Reshaping a minibinder for the Mucin-12 SEA domain

A tyrosine sits at the start of a helix in the SEA domain of human Mucin-12, with a glutamate on either side and a β-strand nearby. This patch was the target for a 94-residue minibinder, varied in rounds that each began from the running best. All structures and binding effects here were computed, and none was measured.

Target sequence: LNATLGMTVKVTYRNFTEKMNDASSQEYQNFSTLFKNRMDVVLKGDNLPQYRGVNIRRLLNGSIVVKNDVILEADYTLEYEELFENLAEIVKAKIMNETRTTLLDPDS

Starting binder: LSNLDKLLNLAFRIADDPEDIHIYIEMDEEGNRTYLITFTLAGKNYAVLFDAKEQTVYYFNEDGDLQEAPAKDFVKGVSKLADKGKDKIKDYFN

The predicted pose of the binder on its target:
Amino acid sequence: LNATLGMTVKVTYRNFTEKMNDASSQEYQNFSTLFKNRMDVVLKGDNLPQYRGVNIRRLLNGSIVVKNDVILEADYTLEYEELFENLAEIVKAKIMNETRTTLLDPDS
Amino acid sequence: LSNLDKLLNLAFRIADDPEDIHIYIEMDEEGNRTYLITFTLAGKNYAVLFDAKEQTVYYFNEDGDLQEAPAKDFVKGVSKLADKGKDKIKDYFN
């Protein structure tokens, strides 16, 4: 089952620039690459084998507010609601644990 | 089983290809979690939005008008039509 978890992540060590409204700009693309690479480091792991990647939906002013999609693949189950609640909590916990040292400041 | 569990298991039962089923999970500013489920059935694309707080399903009919039903009524109604044949399920969405 292909699943997308909508997240909002605040990056407090960077300032939003007007060029980041333009997804084709070099500033947007550079930030997007850094964000995706860092999210892979944070989210990959044995306790989240379902993780497949992250896509940026958009960037907003407020330091940098990243509306993003965490891509998950889940095996069949009869209890999907419990599974997705658990996966969402794992993702949230990994992002919060990261805020001490990096670009991420989970705000979800 | 929750109504989300029933909805997803119904989608697995009726979709043309279960591997094309997608779920999109959002939490609104009030903490309500919504699940958008998309699938293909008889070559048509369907999208069903489940609101977990209200236990309500939202979908668009053929004319593009928003429809609303309690989730358990939706599951029961679609399951009953699916028992008669997958080609009958489109009648629920008309």
């Amino acid at each position: 089952l292909n699943a997308t978890l909508g997240m909002t992540v605040k990056v407090t060590y960077r300032n939003f620039t007007e060029k980041m409204n333009d997804a084709s700009s070099q500033e947007y693309q550079n930030f997007s690459t850094l964000f995706k690479n860092r999210m892979d480091v944070v989210l990959k792991g044995d306790n989240l084998p379902q993780y497949r990647g992250v896509n940026i939906r958009r960037l907003l002013n407020g330091s940098i507010v990243v509306k993003n999609d965490v891509i998950l693949e889940a095996d069949y189950t009869l209890e999907y609601e419990e599974l997705f609640e658990n996966l969402a909590e794992i993702v949230k916990a990994k992002i919060m644990n990261e805020t001490r040292t990096t670009l991420l400041d989970p705000d979800s | 089983l929750s109504n989300l569990d029933k909805l997803l298991n119904l989608a697995f039962r009726i979709a043309d290809d279960p591997e094309d089923i997608h779920i999109y999970i959002e939490m609104d500013e009030e903490g309500n979690r919504t699940y958008l489920i998309t699938f293909t059935l008889a070559g048509k694309n369907y999208a069903v939005l489940f609101d977990a707080k209200e236990q309500t399903v939202y979908y668009f009919n053929e004319d593009g008008d928003l429809q609303e039903a309690p989730a358990k009524d939706f599951v029961k109604g679609v399951s009953k039509l699916a028992d008669k044949g997958k080609d009958k399920i489109k009648d629920y969405f008309n």

In the starting model, the binder's first helix lay against that tyrosine, Y80, and its neighbors. The binder's first strand paired with the target's, with binder I23 and I25 making backbone hydrogen bonds to target N2, T4 and G6 while their side chains met target F84.

Round 1 tried N9E in the first helix, where the asparagine hydrogen-bonded to target Y76. The N9E form was predicted to perform on a par with the running best and was not kept. The glutamate only grazed target L78, but new contacts from binder E19 and H22 to the target's strand may have offset the lost bond.

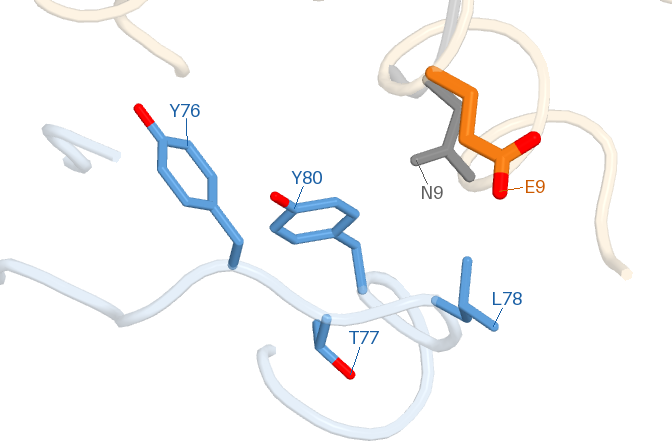
N9E with target Y76, T77, L78 and Y80, showing the old side chain in gray, the new one in orange and the target's residues in blue. The close-ups each come from a single predicted structure, whose polar contacts are dashed; only those that persist from model to model count as bonds in the text.

Round 2 combined D5S, R33F and A52K. In the first helix, D5 touched target E79 and bonded to the backbone of Y80 and E81. R33, on the second strand, rested against target E85, and loop residue A52 brushed target E81. Swapped in, the trio boosted predicted binding and became the running best. S5 hydrogen-bonded to target E79 and the Y80 backbone, F33 covered target E85 and A88, and K52 formed a salt bridge with target E85. Removing a negative charge beside glutamates plausibly helped, though no single mutation can be credited.

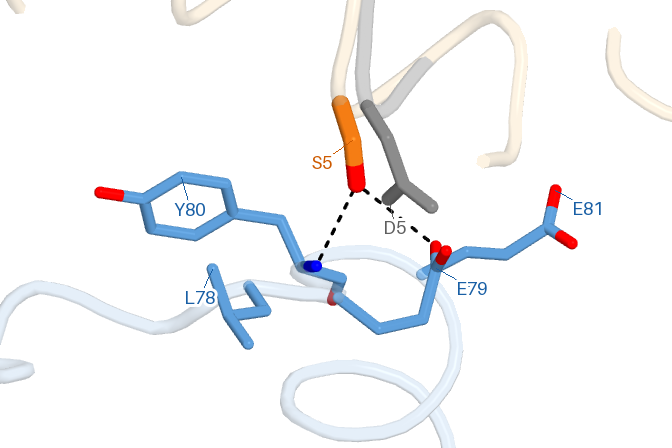
D5S with target L78, E79, Y80 and E81.

Round 3 made L8V, shortening a first-helix side chain that leaned on target Y80. The variant won slightly on predicted affinity and was carried forward. Valine still touched that ring, while binder F12 lost it and lay against target L1. A smaller residue may have let the helix settle more comfortably.

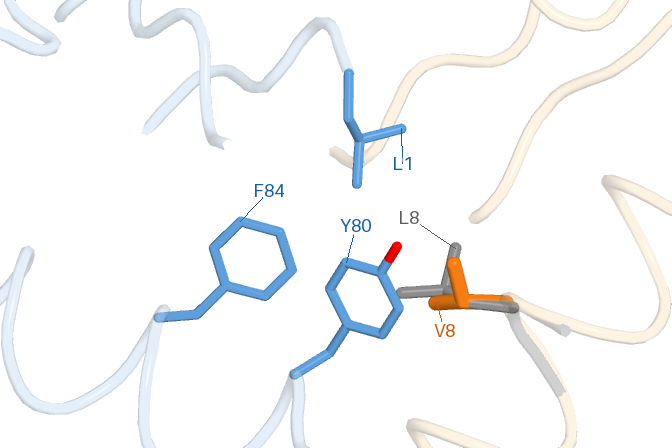
L8V with target L1, Y80 and F84.

Round 4 brought S2H, F12W and F33I. Loop residue S2 bonded to target E79 and touched E81, helical F12 met target L1 and Y76, and F33 covered target E85 and A88. This form performed far worse in the prediction and was dropped. H2 lost the bonds to target E79, W12 retained only target Y76, and I33 hardly reached target E85. Weakening several contacts together probably accounted for the fall.

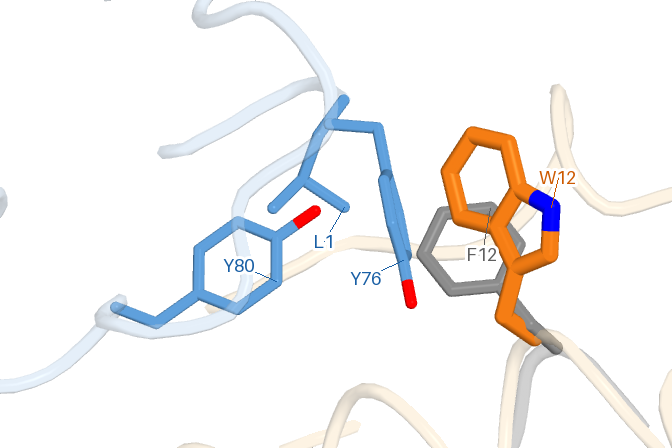
F12W with target L1, Y76 and Y80.

Round 5 introduced F12I, E19K, I23V and F60S. F12 touched target L1 and Y76, the backbone of loop residue E19 bonded to target N2, and I23 met target L1 and F84. F60, on the fourth strand, had no lasting contact. The set slightly boosted modelled binding and was kept. I12 now lay against target Y76 and Y80, K19 preserved the backbone bond, and V23 held the strand pairing and target F84 while releasing target L1. The charge reversal may have suited this acidic target, but its effect was not isolated.

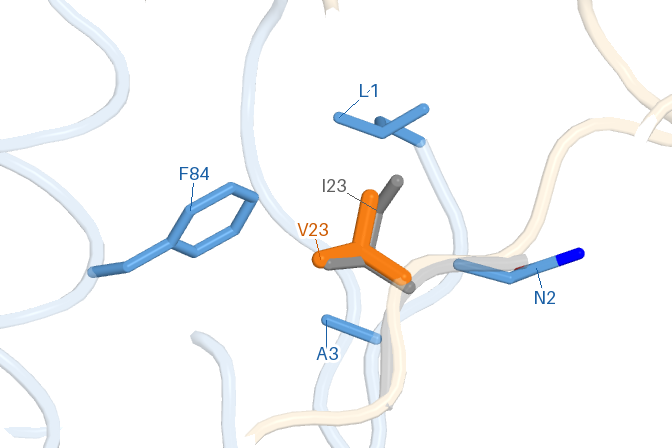
I23V with target L1, N2, A3 and F84.

Round 6 tested E68K on the fifth strand, where the glutamate made no stable contact with the target. The variant won narrowly on computed affinity and became the running best. Lysine made none either, so direct contacts do not explain the gain, though longer-range electrostatics might.

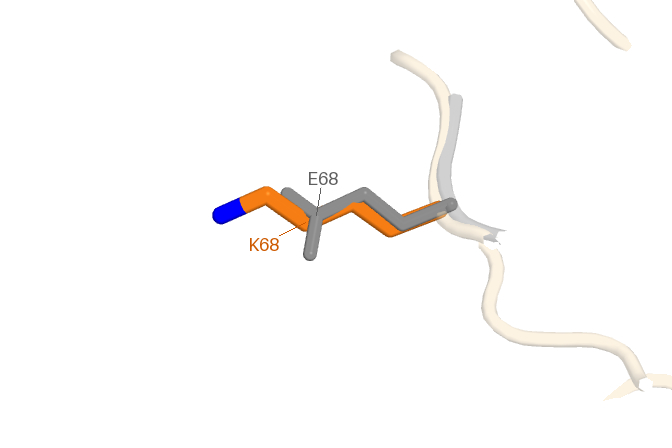
E68K, with no target residue near enough to draw.

Round 7 tried V23W, at a position that paired with target N2 and T4 and touched F84. The tryptophan form was predicted to perform far worse and was discarded. It could not be placed reliably on the target. Most likely the large ring did not fit where the paired strands meet the target's helix.

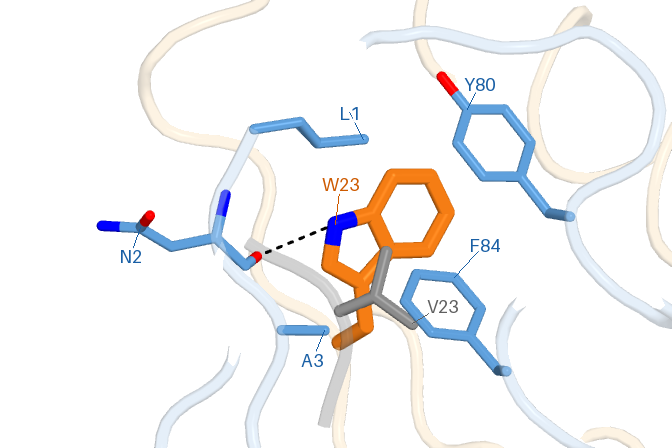
V23W with target L1, N2, A3, Y80 and F84.

Round 8 made K52A, removing a lysine that formed salt bridges with target E81 and E85. The change did not appreciably alter predicted binding, and K52 stayed. Alanine had no persistent contact, which suggests that the bridges were worth little. Exposed charges often gain barely more from each other than from water.

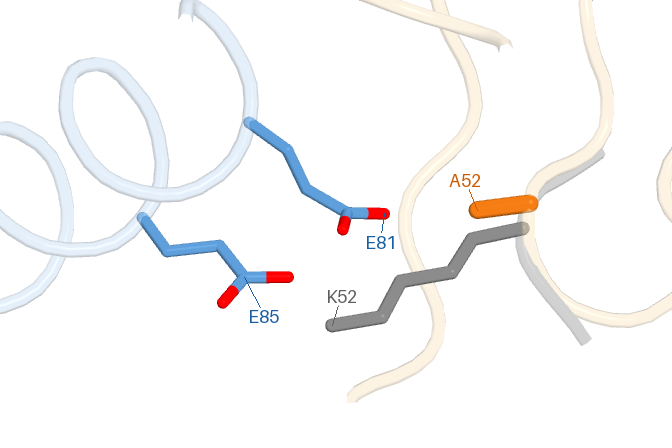
K52A with target E81 and E85.

Round 9 combined M27E, T34K, T40R and D91E. Only M27, on the first strand, had a regular partner, target K92. The threonines sat on the second strand and D91 in the third helix. The variant tied on predicted affinity and was set aside. E27 formed a salt bridge with target K92 but also approached target E89, so attraction and repulsion may have cancelled. The other new residues stayed out of contact.

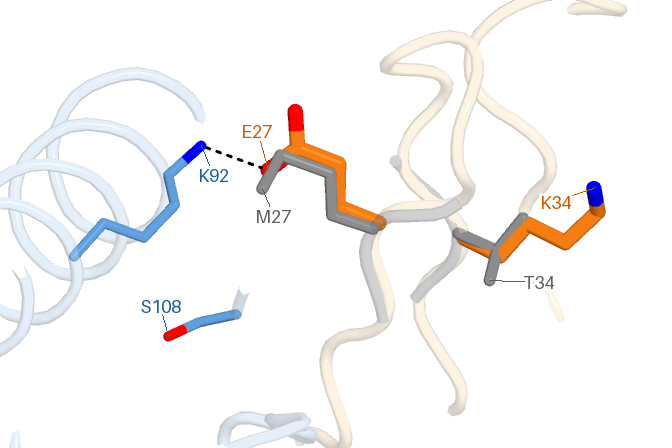
M27E and T34K with target K92 and S108.

Round 10 tested F33L, replacing the ring that lay over target E85 and A88. The leucine form performed about as well in the model, and F33 remained. Leucine touched target E85 but no longer A88, suggesting that an aromatic ring was not essential here.

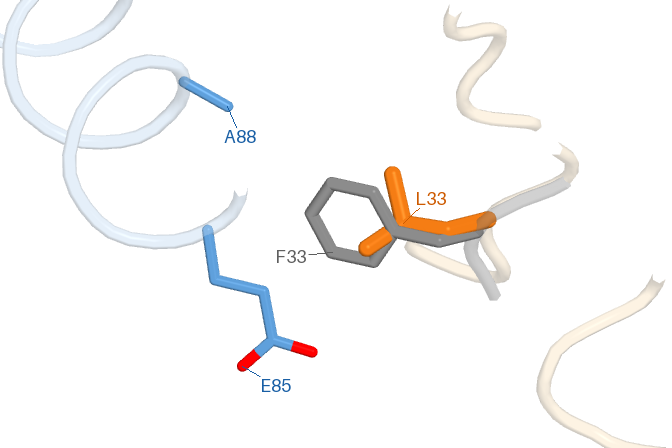
F33L with target E85 and A88.

Round 11 made V75I and K80A in the binder's second helix and I89A in its third, all at positions without a steady target partner. These changes left predicted binding about the same and were not adopted. The new side chains also stayed off the interface, probably explaining the tie, although binder M27 picked up target L5 and A88.

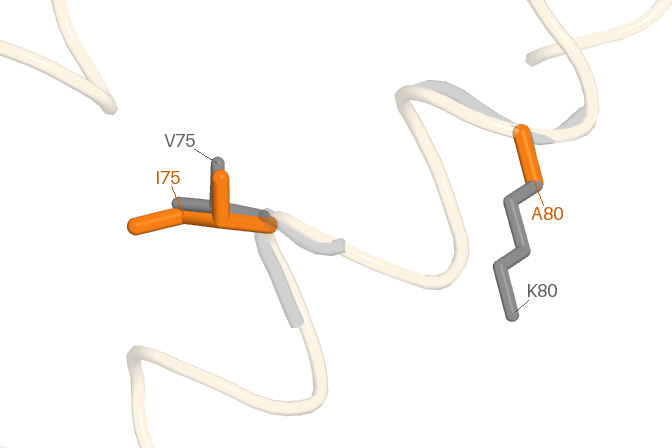
V75I and K80A, with no target residue near enough to draw.

Round 12 tried N9H, P18M, D28H and E29K. N9 bonded to the backbone of target L78 and touched Y80, and loop residue P18 skimmed target Y76. D28 and E29, where the first strand runs into a loop, had no firm contacts. The variant tied on computed affinity and was not kept. H9 spread across target Y76, T77, L78 and Y80, M18 grazed target Y80, and H28 and K29 reached target D107. Binder S5, I12 and F33 each lost a contact, perhaps balancing those gains.

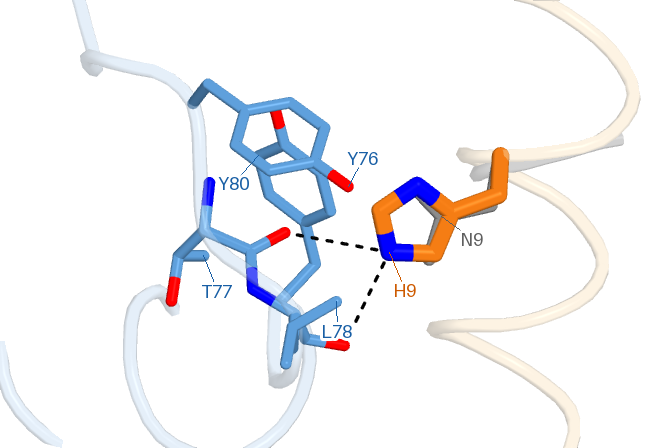
N9H with target Y76, T77, L78 and Y80.

Round 13 restored starting residues with S5D, V8L, V23I and F33R. S5 engaged target E79 through E81, V8 touched target Y80, V23 met target F84, and F33 covered target E85 and A88. This form was predicted to perform worse and was rejected. D5 and L8 made the same contacts as their predecessors, I23 added target L1 and A3, and R33 formed a salt bridge with target E85 but lost A88. Likely costs were an aspartate among glutamates and the loss of a nonpolar side chain at position 33.

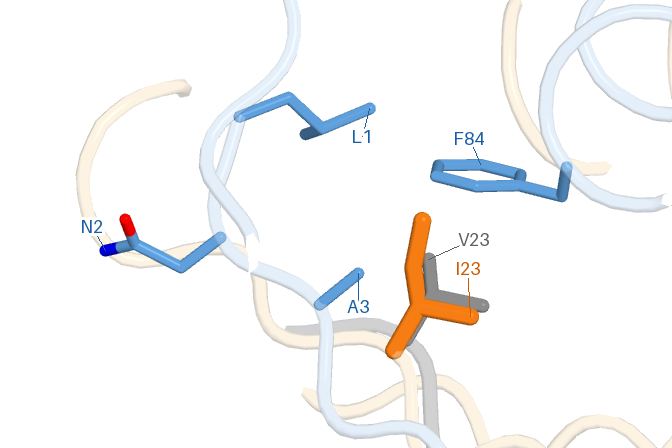
V23I with target L1, N2, A3 and F84.

Round 14 joined V23I to M27E and K52A, changing side chains that met target F84, K92 and the E81/E85 pair, respectively. Together they made no real difference to modelled binding, and the running best stood. I23 again reached target L1 and A3, E27 sat near both target K92 and E89, and A52 only brushed target E81. Isoleucine therefore seemed acceptable at position 23, making it a less likely cause of the previous round's loss.

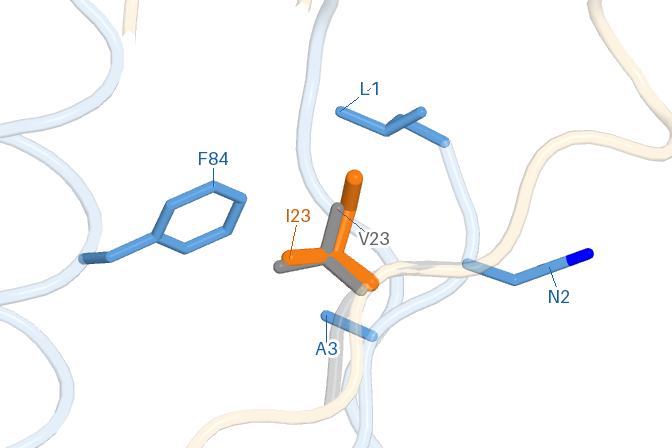
V23I beside target L1, N2, A3 and F84.

Round 15 made I21V in the loop before the first strand, where isoleucine rested on target L1. The variant tied on predicted affinity, so I21 stayed. Valine kept the same contact, and the extra carbon appeared to be dispensable.

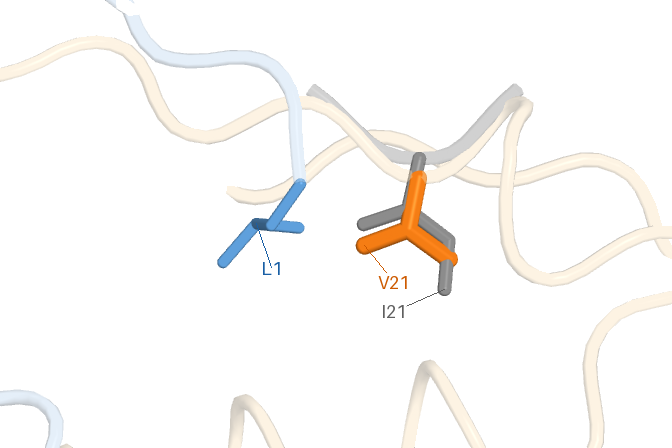
I21V with target L1.

Round 16 combined S5V, I21H, H22T and I25L. S5 bonded to the backbone of target Y80 and E81, I21 touched target L1, and H22 lay along target N2 to T4. I25 paired with target T4 and G6 while meeting L5 and F84. This form performed far worse in the prediction and was dropped. No trustworthy bound arrangement emerged, so the cause is uncertain. Valine lacks serine's hydrogen-bonding hydroxyl, and leucine favors strands less than isoleucine, so both helix and strand contacts may have suffered.

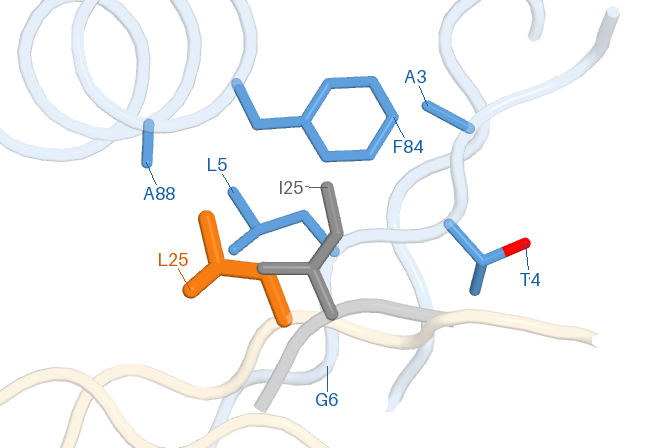
I25L with target A3, T4, L5, G6, F84 and A88.

The best design overall was the one from round 6, carrying D5S, L8V, F12I, E19K, I23V, R33F, A52K, F60S and E68K. Its predicted binding was far better than the starting design's, with moderate confidence in the modelled interface.

Final binder: LSNLSKLVNLAIRIADDPKDIHVYIEMDEEGNFTYLITFTLAGKNYAVLFDKKEQTVYYSNEDGDLQKAPAKDFVKGVSKLADKGKDKIKDYFN

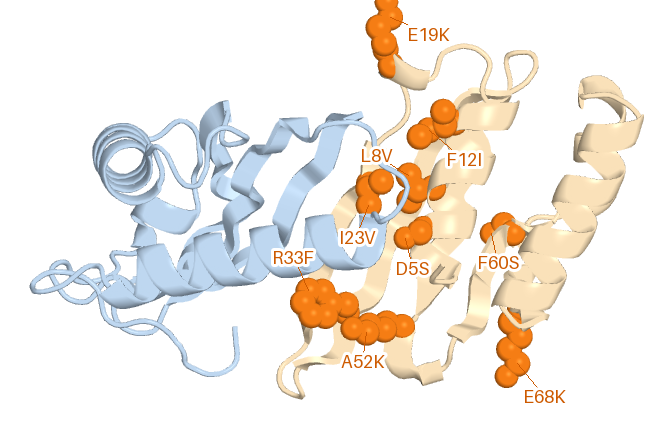
The final complex, with the target in pale blue, the binder in pale orange and side chains that differ from the start as orange spheres.

For this target, the predictions favor a binder strand that pairs with target N2, T4 and G6 and presents β-branched side chains to F84: valine or isoleucine at binder position 23, and isoleucine at 25. Along the first helix, they favor serine at 5 to bond to the start of the target's helix, and modest nonpolar residues at 8 and 12 around target Y80 and Y76. Of those helix choices, only valine at 8 was tested alone. Binder position 33 can take phenylalanine or leucine against target E85, and position 21 isoleucine or valine against target L1.

Extra positive charge may help a little, but salt bridges and a wider spread of contacts did not reliably improve predicted binding. The predictions argue most directly against tryptophan at binder position 23. From grouped mutations, they also caution against an acid or valine at 5, added bulk at 2 and 12, arginine or isoleucine at 33, and reworking several residues along the paired strand at once.